Biochemist: The target is a DUF4844 domain-containing protein from Pseudomonas: MADKNTMLNAFLTRIEHLEGDDECLEPIKPALTALSNDILSHTDTPDTAFLLSRFEHCMHEINAFEDSIETVERESILEFLYALGDAVGLPSDDDYLEAWRGDW

The starting nanobody, numbered sequentially along its chain, is: QVQLVESGGGVVQPGRSLRLSCAASGSSSIILNMGWYRQAPGKQRELVASILILLDTTNYADSVKGRFTISRDNSKNTMYLQMNSLKPEDTAVYYCYAYFMDDPESPPFSLKTYWGQGTQVTVSS

Predicted structure:
């Protein structure tokens, strides 16, 4: 079973292997990296409100690039974000990211 | 690629204990959470207990709180369900599950839930 550092490294590695157009994904990767560090580096169990605020911030940053996001990038980014939420106990079946997703 | 093997089921009298085991195997997999569901005949499958691997946070169904304990052994990659004070209503097939990420370096990115084959627990008076 993975420890915290192993899990953080796996998500950071996954960011570098997201499927999609590099021109679209490169400006988005910093937001994904920041979110991963913000929520996987903690030693305490963060509360749900803190976690959701970090995901909301990340989604707003991604929205700035909505014009370049197509189906492959959208699926790749959302799968990553929901997996990250699952790792910290946010239930992906609630579609919580949809509240903040722009036109992408 | 990931395999889950359950063991420890059986027939016991009310008030006795059983310990279920779930051994996980698979290379390069990152397990995000694991747990146990159960299904009695003619009923919907219900969550019994889960553990969030990153935070080591446990969750229990109300019906088993205080009686069941989920735990893990990092050296054996094995999860356990200690079931104490068993009641006839605990009779069910118990399934372990794992939600995991395949190799993060290899596309396509893949998240999967894998279920074990199930182990029967029967509590009869």
């Amino acid at each position: 079973m993975a420890d915290k550092n192993t899990m953080l490294n796996a998500f950071l590695t996954r960011i570098e292997h997201l499927e999609g157009d590099d021109e679209c994904l490169e400006p988005i990767k910093p937001a994904l990296t920041a979110l991963s560090n913000d929520i996987l580096s903690h030693t305490d169990t963060p509360d749900t409100a803190f976690l959701l605020s970090r995901f909301e911030h990340c989604m707003h940053e991604i929205n700035a690039f909505e014009d370049s996001i197509e189906t492959v990038e959208r699926e790749s980014i959302l799968e990553f974000l929901y997996a990250l939420g699952d790792a910290v106990g946010l239930p992906s079946d609630d579609d919580y990211l949809e509240a903040w997703r722009g036109d992408w | 690629q990931v395999q889950l093997v359950e063991s420890g089921g059986g027939v016991v009298q009310p008030g006795r204990s059983l310990r279920l085991s779930c051994a996980a195997s698979g290379s390069s997999s990152i397990i995000l959470n694991m747990g146990w569901y159960r299904q009695a005949p003619g009923k919907q499958r219900e969550l019994v207990a889960s553990i969030l691997i990153l935070l080591d946070t446990t969750n229990y169904a109300d019906s088993v709180k205080g009686r069941f304990t989920i735990s893990r052994d990092n050296s054996k990659n094995t999860m356990y369900l200690q079931m104490n004070s068993l009641k006839p209503e605990d009779t069910a097939v118990y399934y372990c599950y794992a939600y995991f990420m395949d190799d993060p370096e290899s596309p396509p990115f893949s998240l999967k839930t894998y279920w074990g084959q199930g182990t029967q627990v029967t509590v009869s008076s």

Structural biologist: Every structure here is modeled, and every verdict on binding is a prediction drawn from those models rather than a measurement.

Biochemist: What comes of giving the binder tryptophan in place of Met101 and threonine in place of Pro104, both in CDR3?

Structural biologist: The step is computed to be unfavorable, so the start remains the running best. Met101 originally rests on target Phe11, and Pro104 on target Ala10, Thr13 and Arg14. The variant has no reliable pose, so its contacts cannot explain the result.

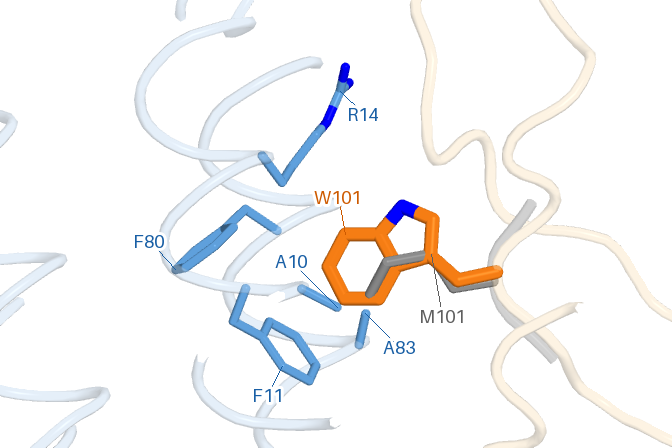
Tryptophan (orange) in place of binder Met101 (gray), with target residues including Phe11 and Phe80 (blue). Each close-up shows one of several predicted models, with close polar atoms joined by dashes; the discussion ignores those that don't recur across predictions.

Biochemist: How about valine in place of Ile30 in CDR1, with aspartate in place of Pro108 and tryptophan in place of Phe109 in CDR3?

Structural biologist: That is computed to be favorable and becomes the running best. Val30 keeps target Met7 but loses Ala10, and Asp108 has no stable partner. Trp109 keeps target Arg14 and Glu79 while losing Ala83. Its broader ring may suit the arginine, though no change is isolated.

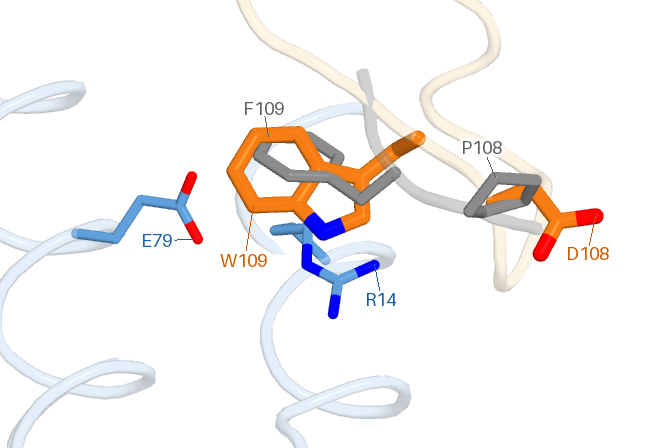
Tryptophan in place of binder Phe109 and aspartate in place of Pro108, with target Arg14 and Glu79, the old binder overlaid on the new pose.

Biochemist: And valine in place of Ile53 in CDR2, plus leucine in place of Tyr99 and arginine in place of Thr113 in CDR3?

Structural biologist: Together they are computed to be favorable, and all carry forward. The pose shifts, and binder position 53 moves from target Met7 to Ala2. Leu99 still meets target Asp86, without tyrosine's hydrogen bond, while Arg113 brushes that aspartate and binder Asn33 gains a hydrogen bond to its backbone. A positive charge near this acid plausibly helps.

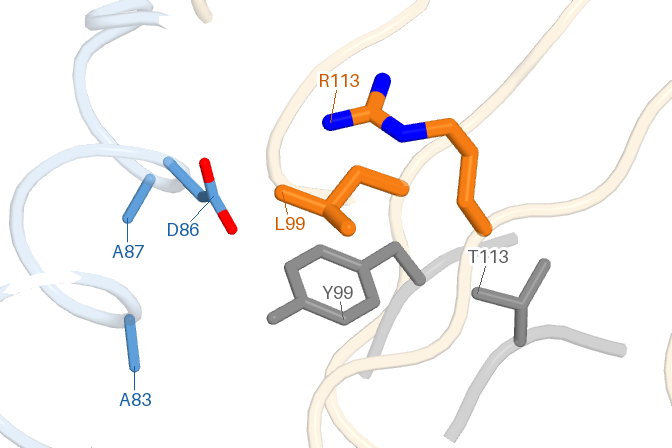
Leucine in place of binder Tyr99 and arginine in place of Thr113, with target Ala83, Asp86 and Ala87.

Biochemist: What about phenylalanine in place of Leu99 and leucine in place of Pro104?

Structural biologist: This pair is computed to be unfavorable. Phe99 stays on target Asp86, Leu104 settles against target Thr6 and Met7, and binder Arg113 gains a salt bridge to target Asp93. However, binder Val53 and Met101 lose target Ala2 and Ala10, respectively, so the added bulk may disturb packing elsewhere.

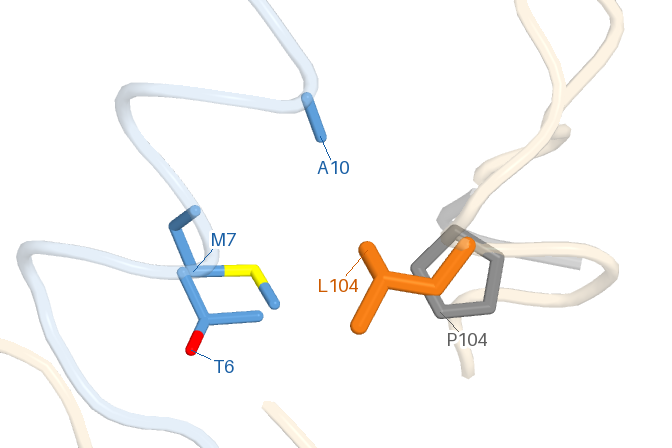
Leucine in place of binder Pro104, with target Thr6, Met7 and Ala10.

Biochemist: Suppose CDR1 takes leucine in place of Ile31, and CDR2 isoleucine in place of Leu52?

Structural biologist: The result is computed to be favorable and is the new running best. Leu31 grazes target Ala2, Ile52 adds target Val88 to the existing Gly89 contact, and binder Leu54 gains target Lys4. Only the branching differs, which suggests a better fit of shape.

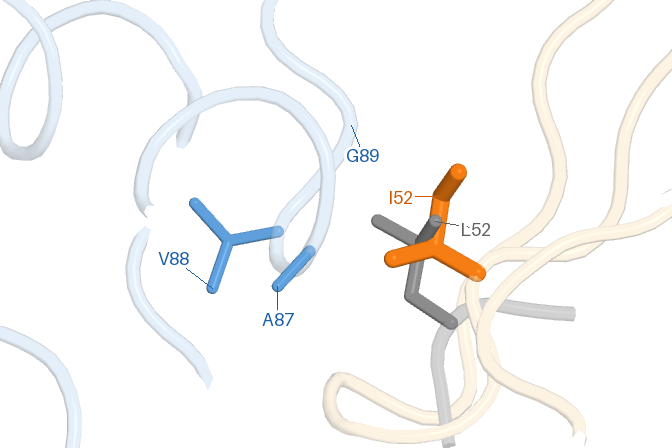
Isoleucine in place of binder Leu52, with target Ala87, Val88 and Gly89.

Biochemist: What happens with glutamine in place of Leu32, phenylalanine in place of Leu55 and tyrosine in place of Leu111, one in each CDR?

Structural biologist: They are computed to be strongly unfavorable. Gln32 keeps target Met7 but loses Ala87, and binder Leu54 loses target Ala2 and Ala87. Phe55 adds target Lys4 and Thr45, and Tyr111 hydrogen-bonds to the backbone of target Ala83. Those gains apparently cannot offset disturbed packing or a polar amide on a nonpolar patch.

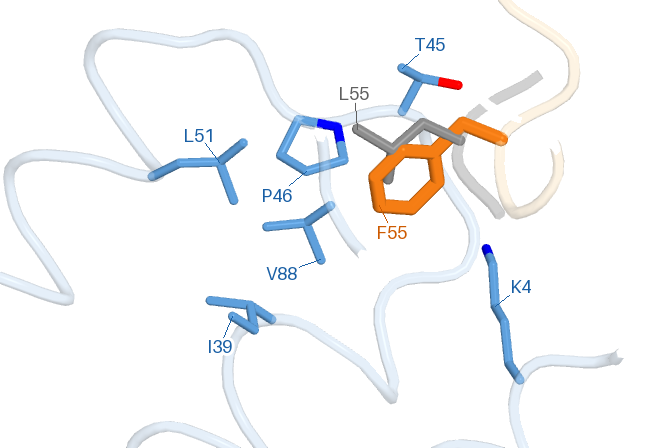
Phenylalanine in place of binder Leu55, with target Lys4, Thr45, Pro46 and Val88.

Biochemist: And alanine in place of Ser28 in CDR1, with asparagine in place of Asp103 in CDR3?

Structural biologist: That step is computed to be about neutral, and the running best stands. Neither position holds a lasting contact with the target before or after.

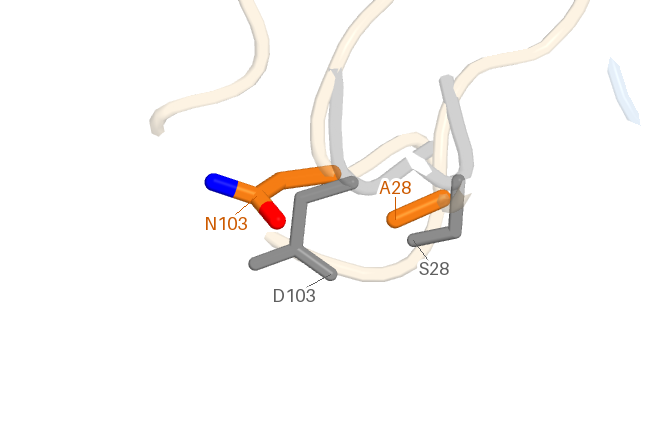
Alanine in place of binder Ser28 and asparagine in place of Asp103, with no target residue near enough to draw.

Biochemist: How does the binder fare with glycine in place of Leu54, isoleucine in place of Glu105 and aspartate in place of Arg113?

Structural biologist: The combination is computed to be highly unfavorable. In CDR2, Leu54 spans target Ala2, Asp3, Lys4, Met7 and Ala87, whereas glycine only skims Lys4 and Met7. Arg113 forms a salt bridge with target Asp86 in the running best, and aspartate forfeits it. The pose shifts, and Ile105 in CDR3 picks up target Thr13 and His17, but the lost packing and charge pairing probably matter more.

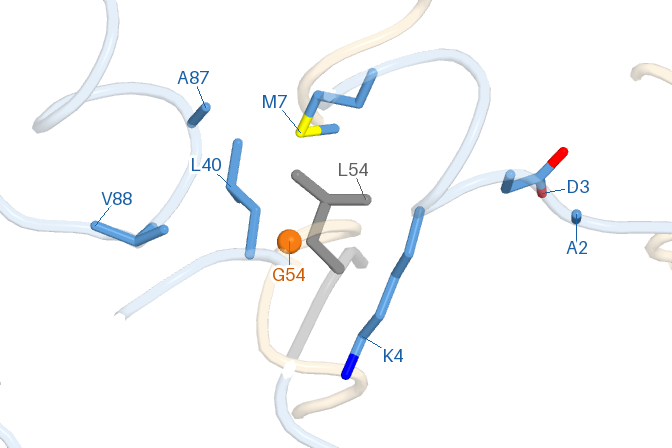
Glycine in place of binder Leu54, with target Ala2, Asp3, Lys4, Met7 and Ala87.

Biochemist: What of glycine in place of Ser29 and alanine in place of Leu32 in CDR1, with serine in place of Thr57 in CDR2?

Structural biologist: These are computed to make little difference and are not kept. Binder position 29 stays off the target, and 57 still grazes target Thr45. Ala32 loses target Met7 but holds Ala87, so a small nonpolar residue seems tolerable there.

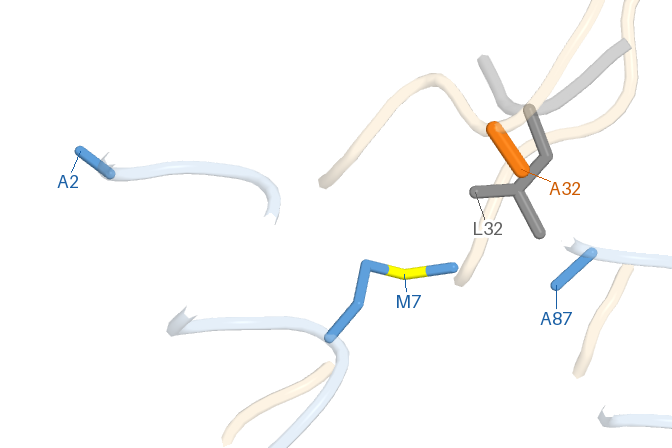
Alanine in place of binder Leu32, with target Ala2, Met7 and Ala87.

Biochemist: And valine in place of Ile52, with tyrosine in place of Leu111?

Structural biologist: That pairing is computed to be strongly unfavorable. Val52 retains target Val88 and Gly89, while Tyr111 retains target Ala83 and adds a hydrogen bond to Asp86, so the contacts do not explain it. Both steps containing Tyr111 fare badly, which casts suspicion on it without isolating it.

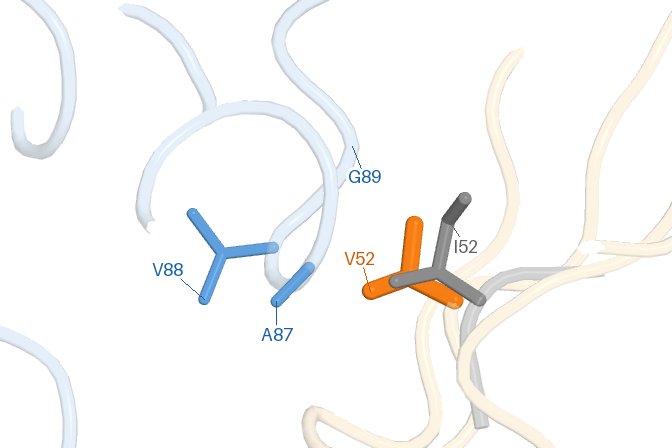
Valine in place of binder Ile52, with target Ala87, Val88 and Gly89.

Biochemist: What follows from isoleucine in place of Leu31, aspartate in place of Pro104 and glycine in place of Asp108?

Structural biologist: The set is computed to be very unfavorable. Only light touches disappear: Leu31 with target Ala2, Pro104 with target Thr6, Met7 and Ala10, and Asp108 with target Arg14. That hardly accounts for so large an effect. Removing a proline and adding a glycine might loosen CDR3.

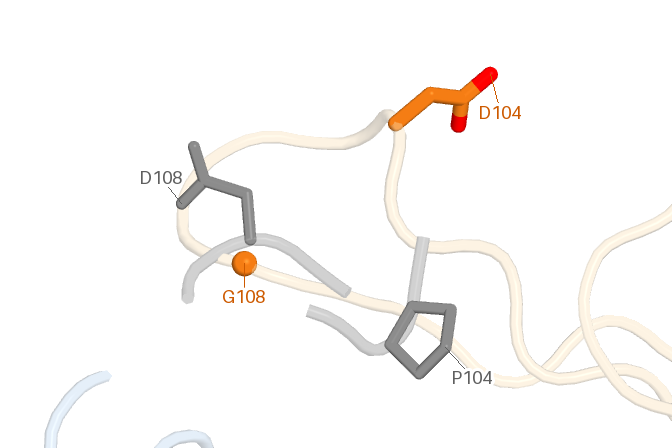
Aspartate in place of binder Pro104 and glycine in place of Asp108, the old binder overlaid on the new pose, with no target residue near enough to draw.

Biochemist: How about valine in place of Leu55 and alanine in place of Pro104?

Structural biologist: The effect is computed to be roughly neutral, leaving the running best as it is. Val55 still lies against target Pro46 and Val88, and Ala104 remains at the fringe, by target Met7 and Ala10. Both sites appear to accept a smaller nonpolar residue, so proline itself seems dispensable.

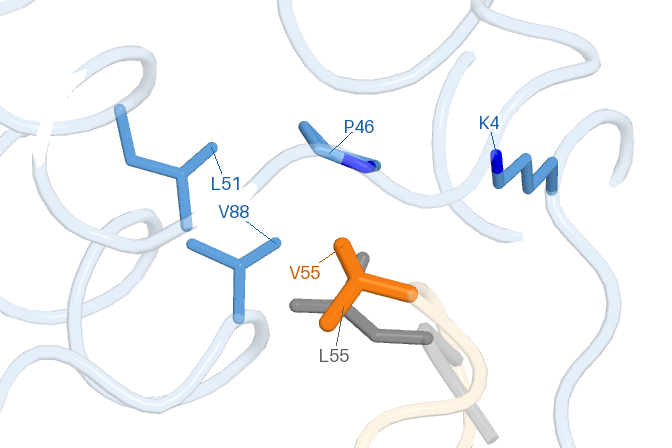
Valine in place of binder Leu55, with target Pro46 and Val88.

Biochemist: Suppose it has valine in place of Leu54, with tyrosine in place of both Pro107 and Trp109 in CDR3?

Structural biologist: This is computed to be sharply unfavorable. Val54 gains target Leu40 but loses Ala2 and Ala87. Tyr107 keeps target His17 and adds a backbone hydrogen bond to Arg14. In the running best, Trp109 lies against target Ala10, Phe11, Arg14 and Ala83 and hydrogen-bonds to the Ala10 backbone, and tyrosine loses that bond and Ala83. The smaller residues at 54 and 109 may each fall short of spanning their sites.

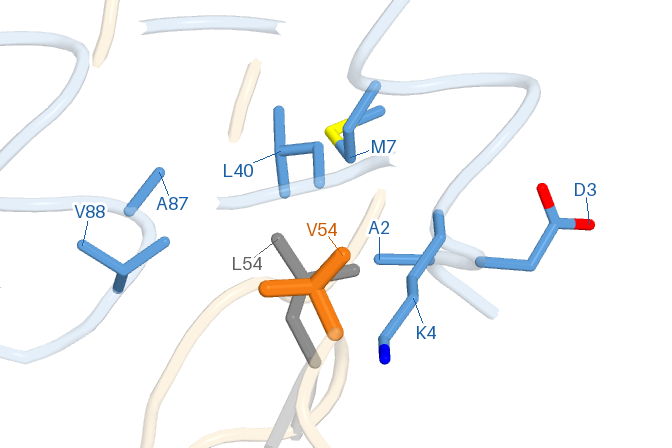
Valine in place of binder Leu54, with target Ala2, Lys4, Met7, Leu40 and Ala87.

Biochemist: What about asparagine in place of Ile52, glutamate in place of Leu54 and isoleucine in place of Met101?

Structural biologist: Those changes are computed to be strongly unfavorable. Asn52 leaves target Val88 and Gly89, and Glu54 trades most of leucine's contacts for hydrogen bonds to target Thr6. Met101 nestles against target Met7, Ala10 and Phe11, whereas isoleucine only skims Thr6 and Ala10. The pose shifts, and binder Asn33 loses its bond to target Asp86. Polar groups seem poor substitutes for this nonpolar packing.

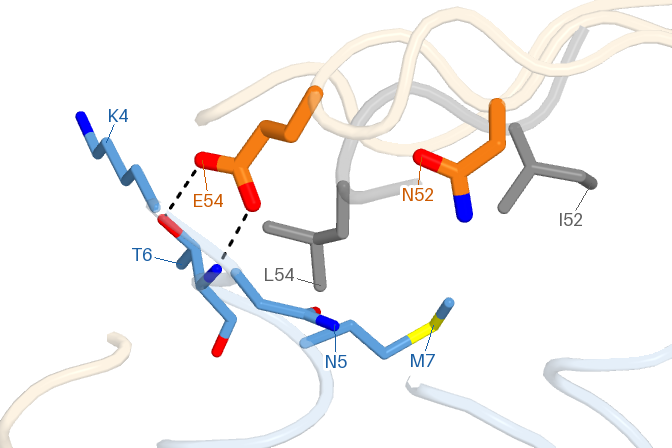
Glutamate in place of binder Leu54 and asparagine in place of Ile52, with target Lys4, Thr6 and Met7, the old binder overlaid on the new pose.

Biochemist: And phenylalanine in place of Leu31, arginine in place of Leu54 and aspartate in place of Thr57?

Structural biologist: The trio is computed to be highly unfavorable. No trustworthy pose emerges, so the new contacts are unknown. Leu31 and Thr57 only brush the target, making the loss of the well-packed Leu54 a plausible cause.

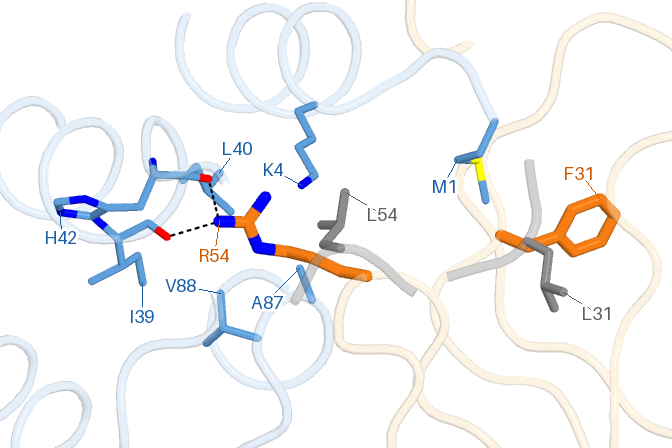
Arginine in place of binder Leu54 and phenylalanine in place of Leu31, with target Met1, Lys4, Leu40 and Ala87.

Biochemist: What comes of alanine in place of Val30, phenylalanine in place of Leu31 and methionine in place of Pro107?

Structural biologist: It is computed to be unfavorable. Binder positions 30 and 31 leave target Ala2 and merely graze Met7. Met107 keeps target His17 and adds a backbone hydrogen bond to Arg14. Binder Ile52 loses target Gly89, and binder Leu54 trades target Ala2 and Asp3 for Leu40 and a backbone bond to Lys4. Looser packing near the target's N-terminus may be the cost.

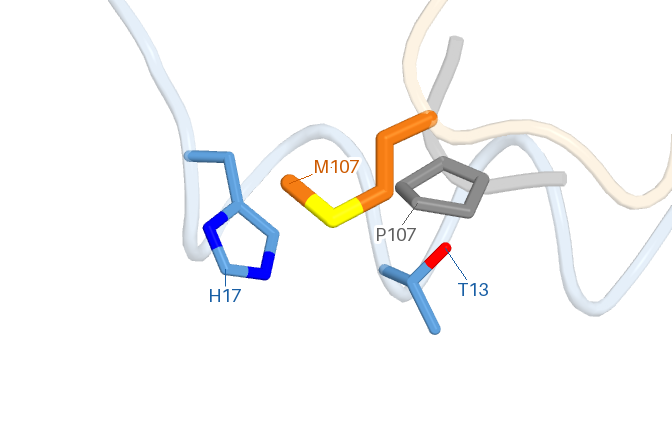
Methionine in place of binder Pro107, with target Thr13 and His17.

Biochemist: Which design is best overall?

Structural biologist: The running best from the fifth step, which is computed to be far more favorable than the start. Its new residues are Val30, Leu31, Ile52, Val53, Leu99, Asp108, Trp109 and Arg113: QVQLVESGGGVVQPGRSLRLSCAASGSSSVLLNMGWYRQAPGKQRELVASIIVLLDTTNYADSVKGRFTISRDNSKNTMYLQMNSLKPEDTAVYYCYALFMDDPESPDWSLKRYWGQGTQVTVSS

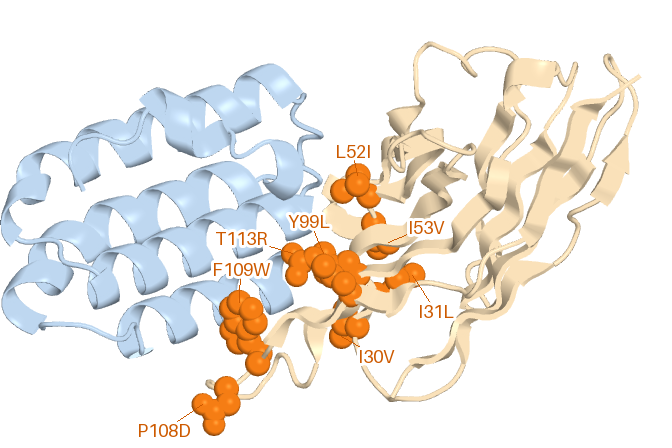
The whole final complex, with the target pale blue, the binder pale orange and side chains that differ from the start as orange spheres.

Biochemist: So what does this target want from a binder?

Structural biologist: The predictions favor a mostly nonpolar surface, although changes come in groups, so each preference is an inference. In CDR2, they favor Leu54 reaching from the target's N-terminal residues to its Ala87, Ile52 on target Val88 and Gly89, and leucine or valine at 55 on target Pro46. In CDR1, they favor a nonpolar residue at 32 by target Ala87, with Asn33 bonding to the backbone of target Asp86.

In CDR3, they favor flexible Met101 and broad Trp109 around target Ala10 and Phe11, Leu111 on target Ala83, and Leu99 with a positive Arg113 at target Asp86. They disfavor shrinking or charging binder position 54, polar residues at 32 or 52, tyrosine at 109 or 111, and an acid at 113. Extra hydrogen bonds are not predicted to rescue a design that gives up this packing.